A minibinder for a Leucobacter solute-binding protein

The target is a solute-binding protein family 3/N-terminal domain-containing protein from Leucobacter.

Target sequence: MALAAALAGCGLSIPADPDRSLEHARGDELRVGIAVEPRLSTAEDPPRGPLPDLARGFAEELHARVVWEMGSEESLVRMLEEDEIDLALGDFSPETPWSDRSAVSRPFAAEGVDAELVALLPAGENALLSEFEGYIDATRRAV

Starting binder: SEEDYRFYKALRIAYYIYLYLQYLYREVERGRREGWPEREIRELEEKIERTEKSLRKWIERARRYLQQ

This is the structural model for those sequences.
């Protein structure tokens, strides 16, 4: 593993994620957990709102379909830890305590919300994190 | 044990964050050498700062599990 990562680094690329989340999502399915917050998403299947829209846009960049998982914040974090979802969205602030159990994206704005939000991703899946951060940077509005 | 499992998991996560951090250091060095826009260099430096903080957090988390 370490030797393979070093060889991949010769191309000036991000080291492969240990669970290969980005590779699994590209051209296939992006698994997205939603912790329902009425201003940010509906509880419908499929959900609607600013956070589901963000996830759809990211999935489109990856040429992936979204698979939705609804749940409590803790259940979604557990799913991130167990490689059951790739991304969790909800009313997560930059000071979220879930940073102890997940990777936290750089802050972004959501339509209709004054405060900045973060997304939660599986800890150590840095290629996926980097791809998501590139997406939100490309779509980020000036604050 | 559960503590052993959590310790090794935290340590594995820290290792991959460390590899990513080494990639970021190389990228910022390359960007400076190639004369990338200052904005791009600052963005990499901010990412490095966040990544360094994350690495310290996961090392500390591993340390706590080892003491349990």
């Amino acid at each position: 593993m370490a030797l393979a990562a070093a060889l991949a680094g010769c191309g000036l690329s991000i080291p492969a994620d240990p669970d290969r989340s980005l590779e699994h999502a590209r051209g296939d399915e992006l698994r997205v957990g939603i912790a329902v917050e009425p201003r940010l998403s509906t509880a419908e299947d499929p959900p609607r709102g600013p956070l589901p829209d963000l996830a759809r846009g990211f999935a489109e960049e990856l040429h992936a379909r979204v698979v939705w998982e609804m749940g409590s914040e803790e259940s979604l974090v557990r799913m991130l830890e167990e490689d059951e979802i790739d991304l969790a969205l909800g009313d997560f602030s930059p000071e979220t305590p879930w940073s102890d159990r997940s990777a936290v994206s750089r802050p972004f704005a959501a339509e209709g919300v004054d405060a900045e939000l973060v997304a939660l991703l599986p800890a150590g899946e840095n290629a996926l994190l980097s791809e998501f951060e590139g997406y939100i940077d490309a779509t980020r509005r000036a604050v | 044990s559960e503590e052993d499992y959590r310790f090794y998991k935290a340590l594995r996560i820290a290792y991959y964050i460390y590899l990513y951090l080494q990639y970021l250091y190389r990228e910022v060095e390359r960007g400076r050498r190639e004369g990338w826009p200052e904005r791009e260099i600052r963005e990499l430096e901010e990412k490095i700062e966040r990544t360094e903080k994350s690495l310290r957090k996961w090392i500390e988390r591993a340390r706590r599990y080892l003491q349990q």

Every structure and every change in binding described here comes from computation, and none from measurement.

We begin with W58F, in the binder's second helix, and the mutant is a far better predicted binder. The starting design has no reliable placement on the target, but this one settles with F58 against the target's D100, R101 and A123. Perhaps the smaller ring fits where tryptophan is too bulky. This mutant becomes the incumbent, the best design so far and the one we build on.

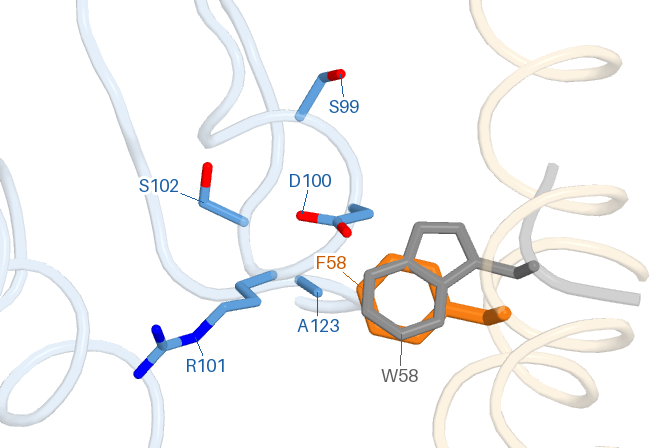
W58F near target D100, R101 and A123, with the old side chain gray, the new one orange and target residues blue. Throughout, dashed lines are the polar contacts of just the one model drawn; the text counts only contacts that most of the models share.

In the first helix, Y16I is expected to reduce affinity sharply. The tyrosine rests on target P18 while its backbone hydrogen-bonds to target N126, and with isoleucine the binder loses any dependable position. Those contacts alone don't tell us why. We keep Y16.

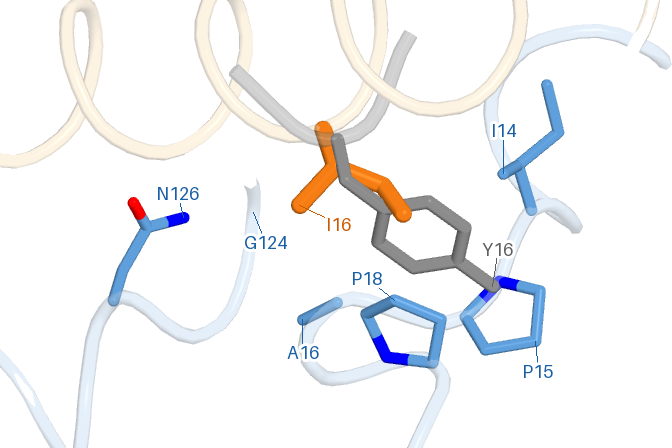
Y16I with target P18, G124 and N126.

Next is E43K, in the second helix, which comes out ahead in the prediction. The glutamate only grazes target R106, whereas the lysine lies against target D137 and forms a salt bridge with it. Offering a positive charge to that acidic side chain is the likely gain, and K43 joins the incumbent.

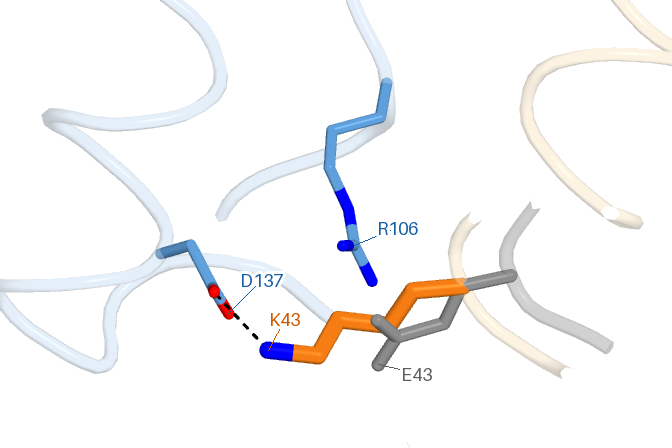
E43K with target R106 and D137.

Y16R and Y20Q together give a poorer predicted binder, which also sits differently. R16 still touches target P18, but trades the bond to N126 for salt bridges with D19 and E125, plus packing and a hydrogen bond to the backbone at A123. Its first-helix neighbor Y20 lies on target I14 and N126, while Q20 meets A103 instead. New polar contacts evidently need not improve a design, and we keep neither replacement.

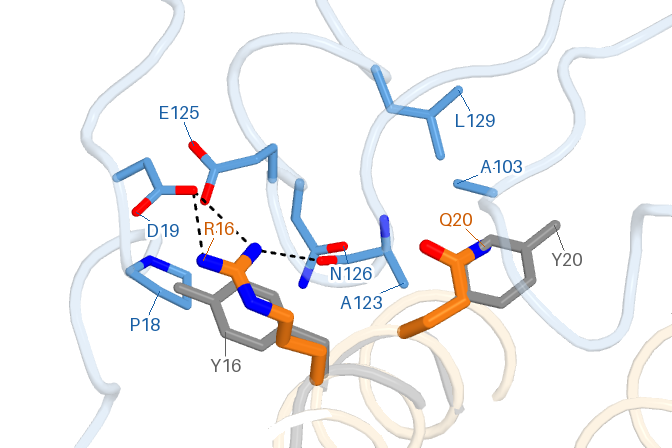
Y16R and Y20Q with target P18, D19, A103 and E125, the old binder laid onto the new pose.

The pair R12K and F58K underperforms in silico. In the first helix, R12 brushes target P18 and D19, and K12 holds no lasting contact. K58 hydrogen-bonds to the backbone of target D100 but gives up the ring's packing, while binder R61 gains a salt bridge to D100. The lost packing may outweigh these gains, though we can't separate the replacements. The incumbent stays.

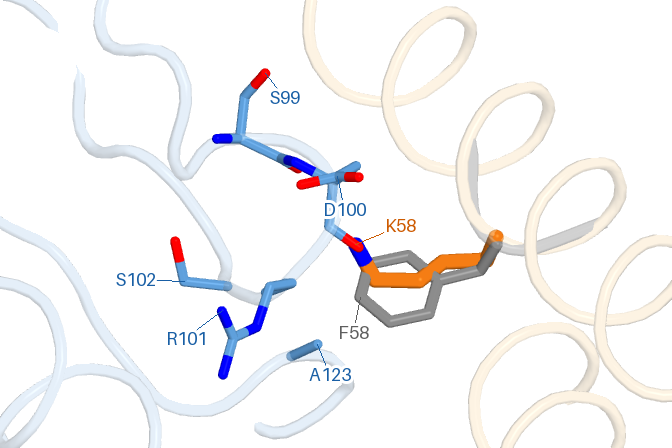
F58K with target D100, R101 and A123, the old binder laid onto the new pose.

Now take I13Q with Y23Q, both in the first helix, a combination strongly disfavored by the calculation. In the incumbent, I13 touches target A123, and Y23 covers the target loop at L12, S13 and I14. The mutant has no trustworthy placement. Polar glutamines probably substitute poorly for these largely nonpolar surfaces, and both are dropped.

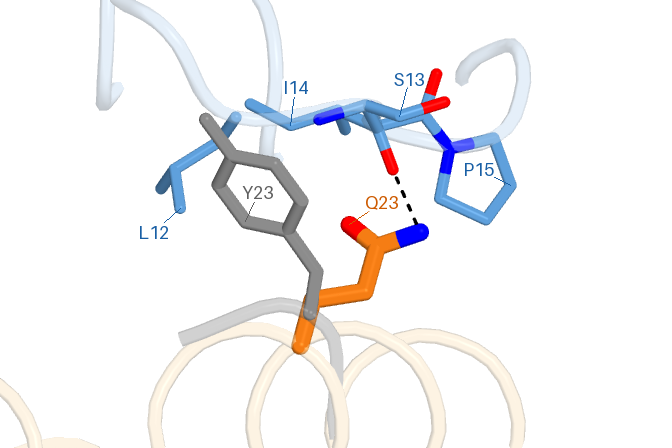
Y23Q with target L12, S13 and I14.

L19E with K43F comes out behind in the prediction. Position 19, in the first helix, still touches target P15, but now puts a charge against a nonpolar ring. F43 leans on target R106 and E133 and cannot make the lysine's salt bridge to D137. Either could be the cost, and we take neither.

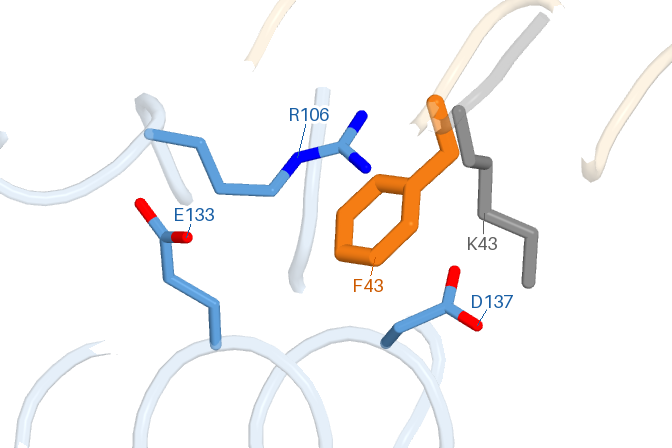
K43F with target R106, E133 and D137.

Combining R12K with K47R is expected to enhance affinity greatly. K12 now rests on target P18, which the arginine hardly reaches. In the second helix, R47 preserves the lysine's salt bridge to target E133, and adds packing on L129 and a hydrogen bond to the backbone of V104. Binder K43 also settles against target R106. Arginine's longer reach and broad hydrogen-bonding tip plausibly suit this spot, but neither replacement can claim the credit alone. Both enter the new incumbent.

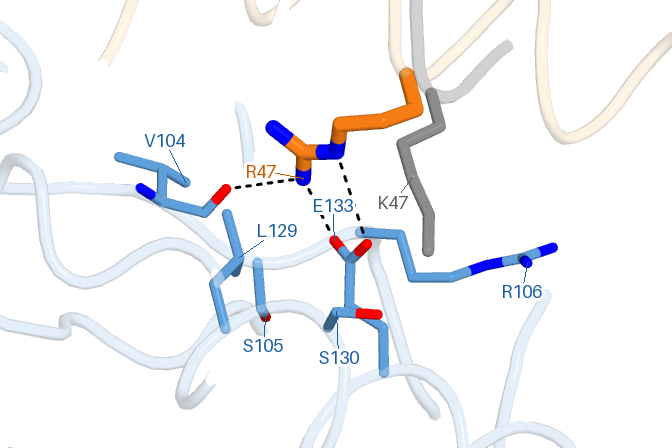
K47R with target V104, L129 and E133.

Y23Q by itself makes a much poorer predicted binder. The tyrosine spans target S13 and I14, while glutamine touches only S13, and over on the other helix R47 loses its bond to the target's V104 backbone. The ring may both cover I14 and steady the whole binder, so Y23 stays.

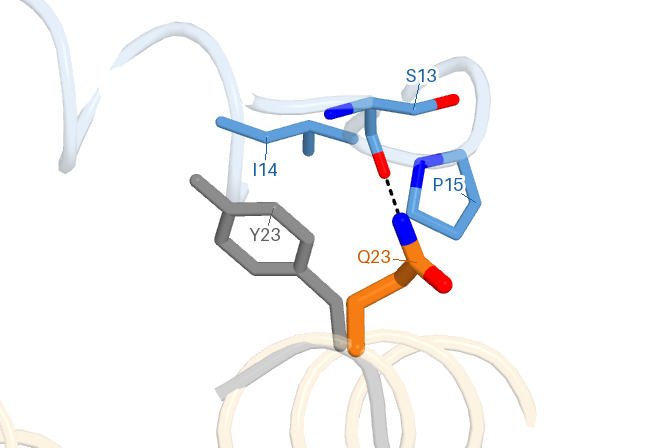
Y23Q with target S13, I14 and P15.

With Y16K, the mutant falls far behind in the prediction. Locally little changes, since lysine keeps the contact with target P18 and the backbone bond to N126. But binder K43 leaves target R106, and binder R47 lets go of target V104 and L129. A charge here may shift how the binder sits, and we pass it over.

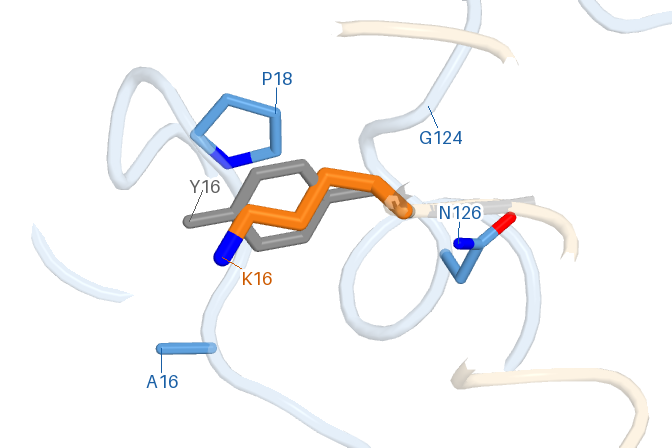
Y16K with target P18, G124 and N126.

I13D underperforms badly in silico. Isoleucine makes a nonpolar contact with target A123, and with aspartate no convincing complex emerges. Burying a carboxylate beside an alanine, which offers no compensating charge, is probably costly. We retain I13.

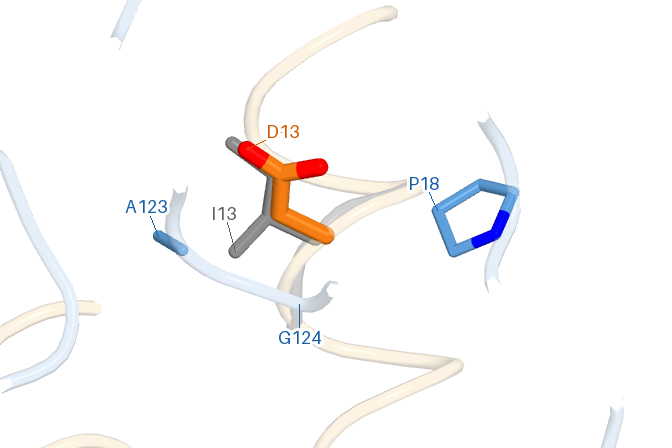
I13D with target P18, A123 and G124, the mutant laid onto the earlier design's pose.

The calculation heavily disfavors K9A paired with Y23M. K9, in the first helix, forms a salt bridge with target E82 and hydrogen-bonds to the backbone of E81, while alanine makes no stable contact. M23 keeps target I14 but loses S13. Both replacements give something up, so the blame is uncertain, and the incumbent holds.

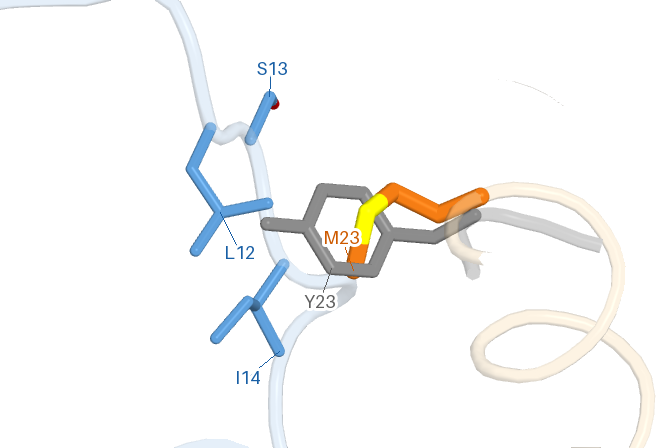
Y23M with target L12, S13 and I14.

K57L, in the second helix, leaves predicted affinity about the same. The lysine hydrogen-bonds to target S99 and lies along D100. Leucine loses that bond but nestles against both residues, and binder Y23 picks up target L12. Packing seems able to stand in for the polar contact. With no clear gain, we stay with K57.

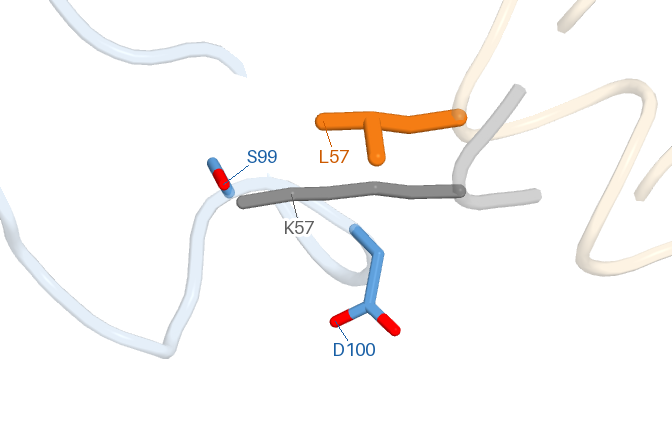
K57L with target S99 and D100.

On the same helix, R50Y is expected to reduce affinity. R50 lies against target R106 despite their like charges, as arginines can by stacking their flat tips. Tyrosine finds no consistent partner, and binder R61 loses its salt bridge to target E81. Those losses probably explain the result, and R50 remains.

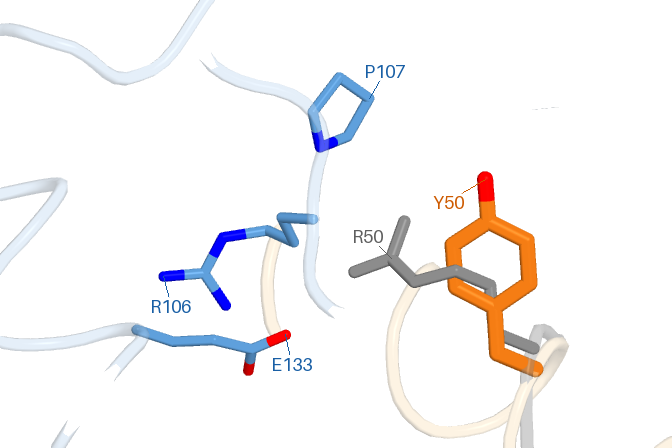
R50Y with target R106, P107 and E133.

L19F with F58L yields a far poorer predicted binder. F19 touches target P15 just as leucine does, but L58 no longer holds the ring's contacts with target D100, R101 and A123. That points toward position 58, although the extra bulk at 19 may matter too. Neither is carried forward.

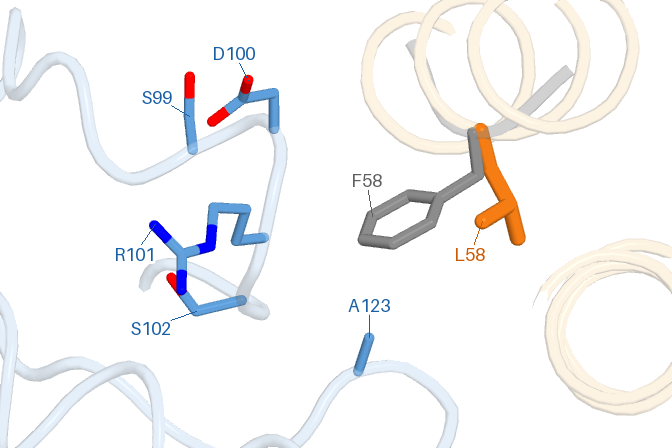
F58L with target D100, R101 and A123.

Y20E is expected to reduce affinity severely. The tyrosine lies across target I14 and N126, and the glutamate mutant cannot be placed with any assurance. A smaller, charged side chain is presumably a poor cover for isoleucine, so we keep the ring.

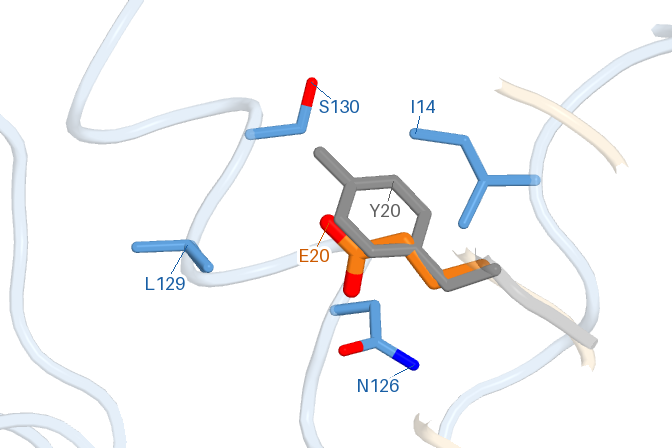
Y20E with target I14, N126 and L129, the mutant laid onto the earlier design's pose.

Y16F comes out roughly level in the prediction. Phenylalanine keeps the packing on target P18 and the backbone bond to N126, and binder Y23 gains target L12. The tyrosine's hydroxyl appears dispensable, but removing it doesn't displace the incumbent.

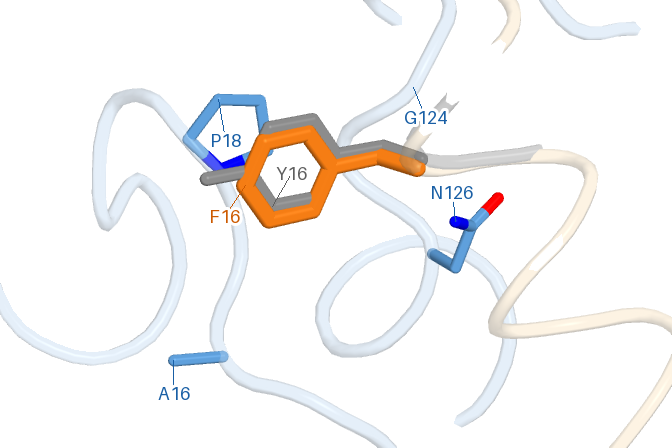
Y16F with target P18, G124 and N126.

Y16V also performs about as well as the incumbent in silico. Valine preserves the same contacts and adds target G124, so a ring seems unnecessary here. Why the similar isoleucine fares so badly is unexplained by the contacts, though it is tested in an earlier design. Y16 stays.

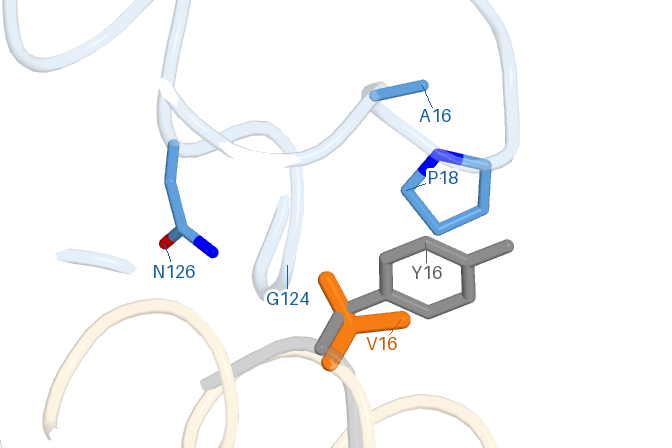
Y16V with target P18, G124 and N126.

K9Y together with K57W is strongly disfavored by the calculation. In the incumbent, K9 engages target E81 and E82, and K57 meets S99 and D100. With bulky rings in their place, the binder has no credible position. Lost charge pairing or crowding could be responsible, and we adopt neither replacement.

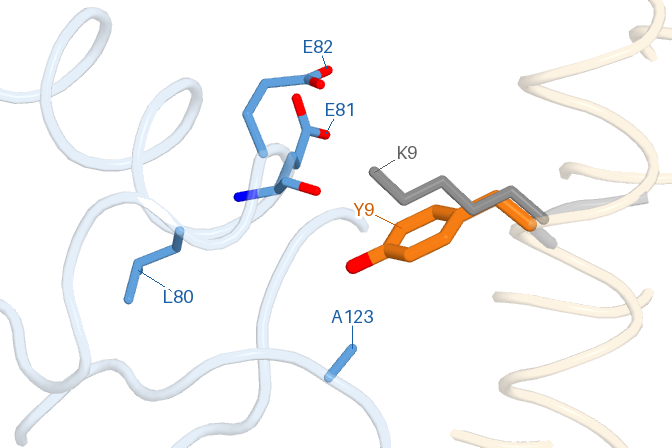
K9Y with target E81 and E82, the mutant laid onto the earlier design's pose.

The best design overall therefore carries W58F, E43K, R12K and K47R. It is a far better predicted binder than the start, with a confidently modelled interface.

Final binder: SEEDYRFYKALKIAYYIYLYLQYLYREVERGRREGWPEREIRKLEERIERTEKSLRKFIERARRYLQQ

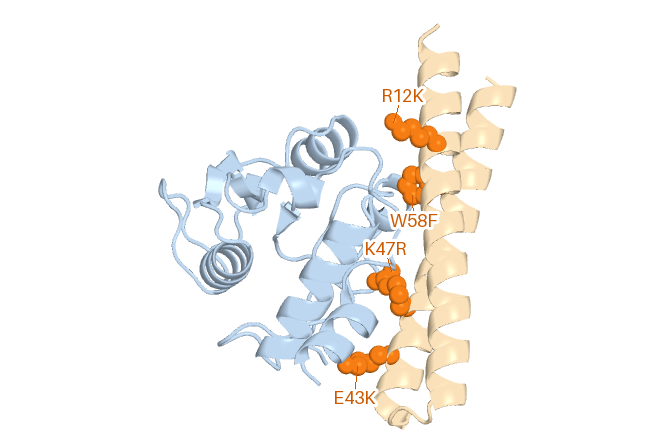
The whole final complex, with the target pale blue, the binder pale orange and side chains that differ from the start as orange spheres.

So what does this target want? On the binder's first helix, the predictions favor nonpolar and aromatic surfaces: I13 on target A123, Y20 on I14 and N126, and Y23 on S13 and I14. Binder L19 covers target P15, though it is never varied alone. Position 16, over target P18, accepts tyrosine, phenylalanine or valine. On the second helix, phenylalanine is the preferred residue tried at 58, against target D100, R101 and A123, while 57 takes lysine or leucine.

The predictions also favor positive side chains that reach the target's acids, most clearly K43 to D137. The best design likewise pairs its R47 with target E133, K9 with E82 and R61 with E81, and rests its K12 on target P18 and R50 on R106, though several of these are not tested singly. The calculations advise against acids at binder positions 13 and 20, lysine or isoleucine at 16, glutamine at 23, tyrosine at 50 and tryptophan at 58.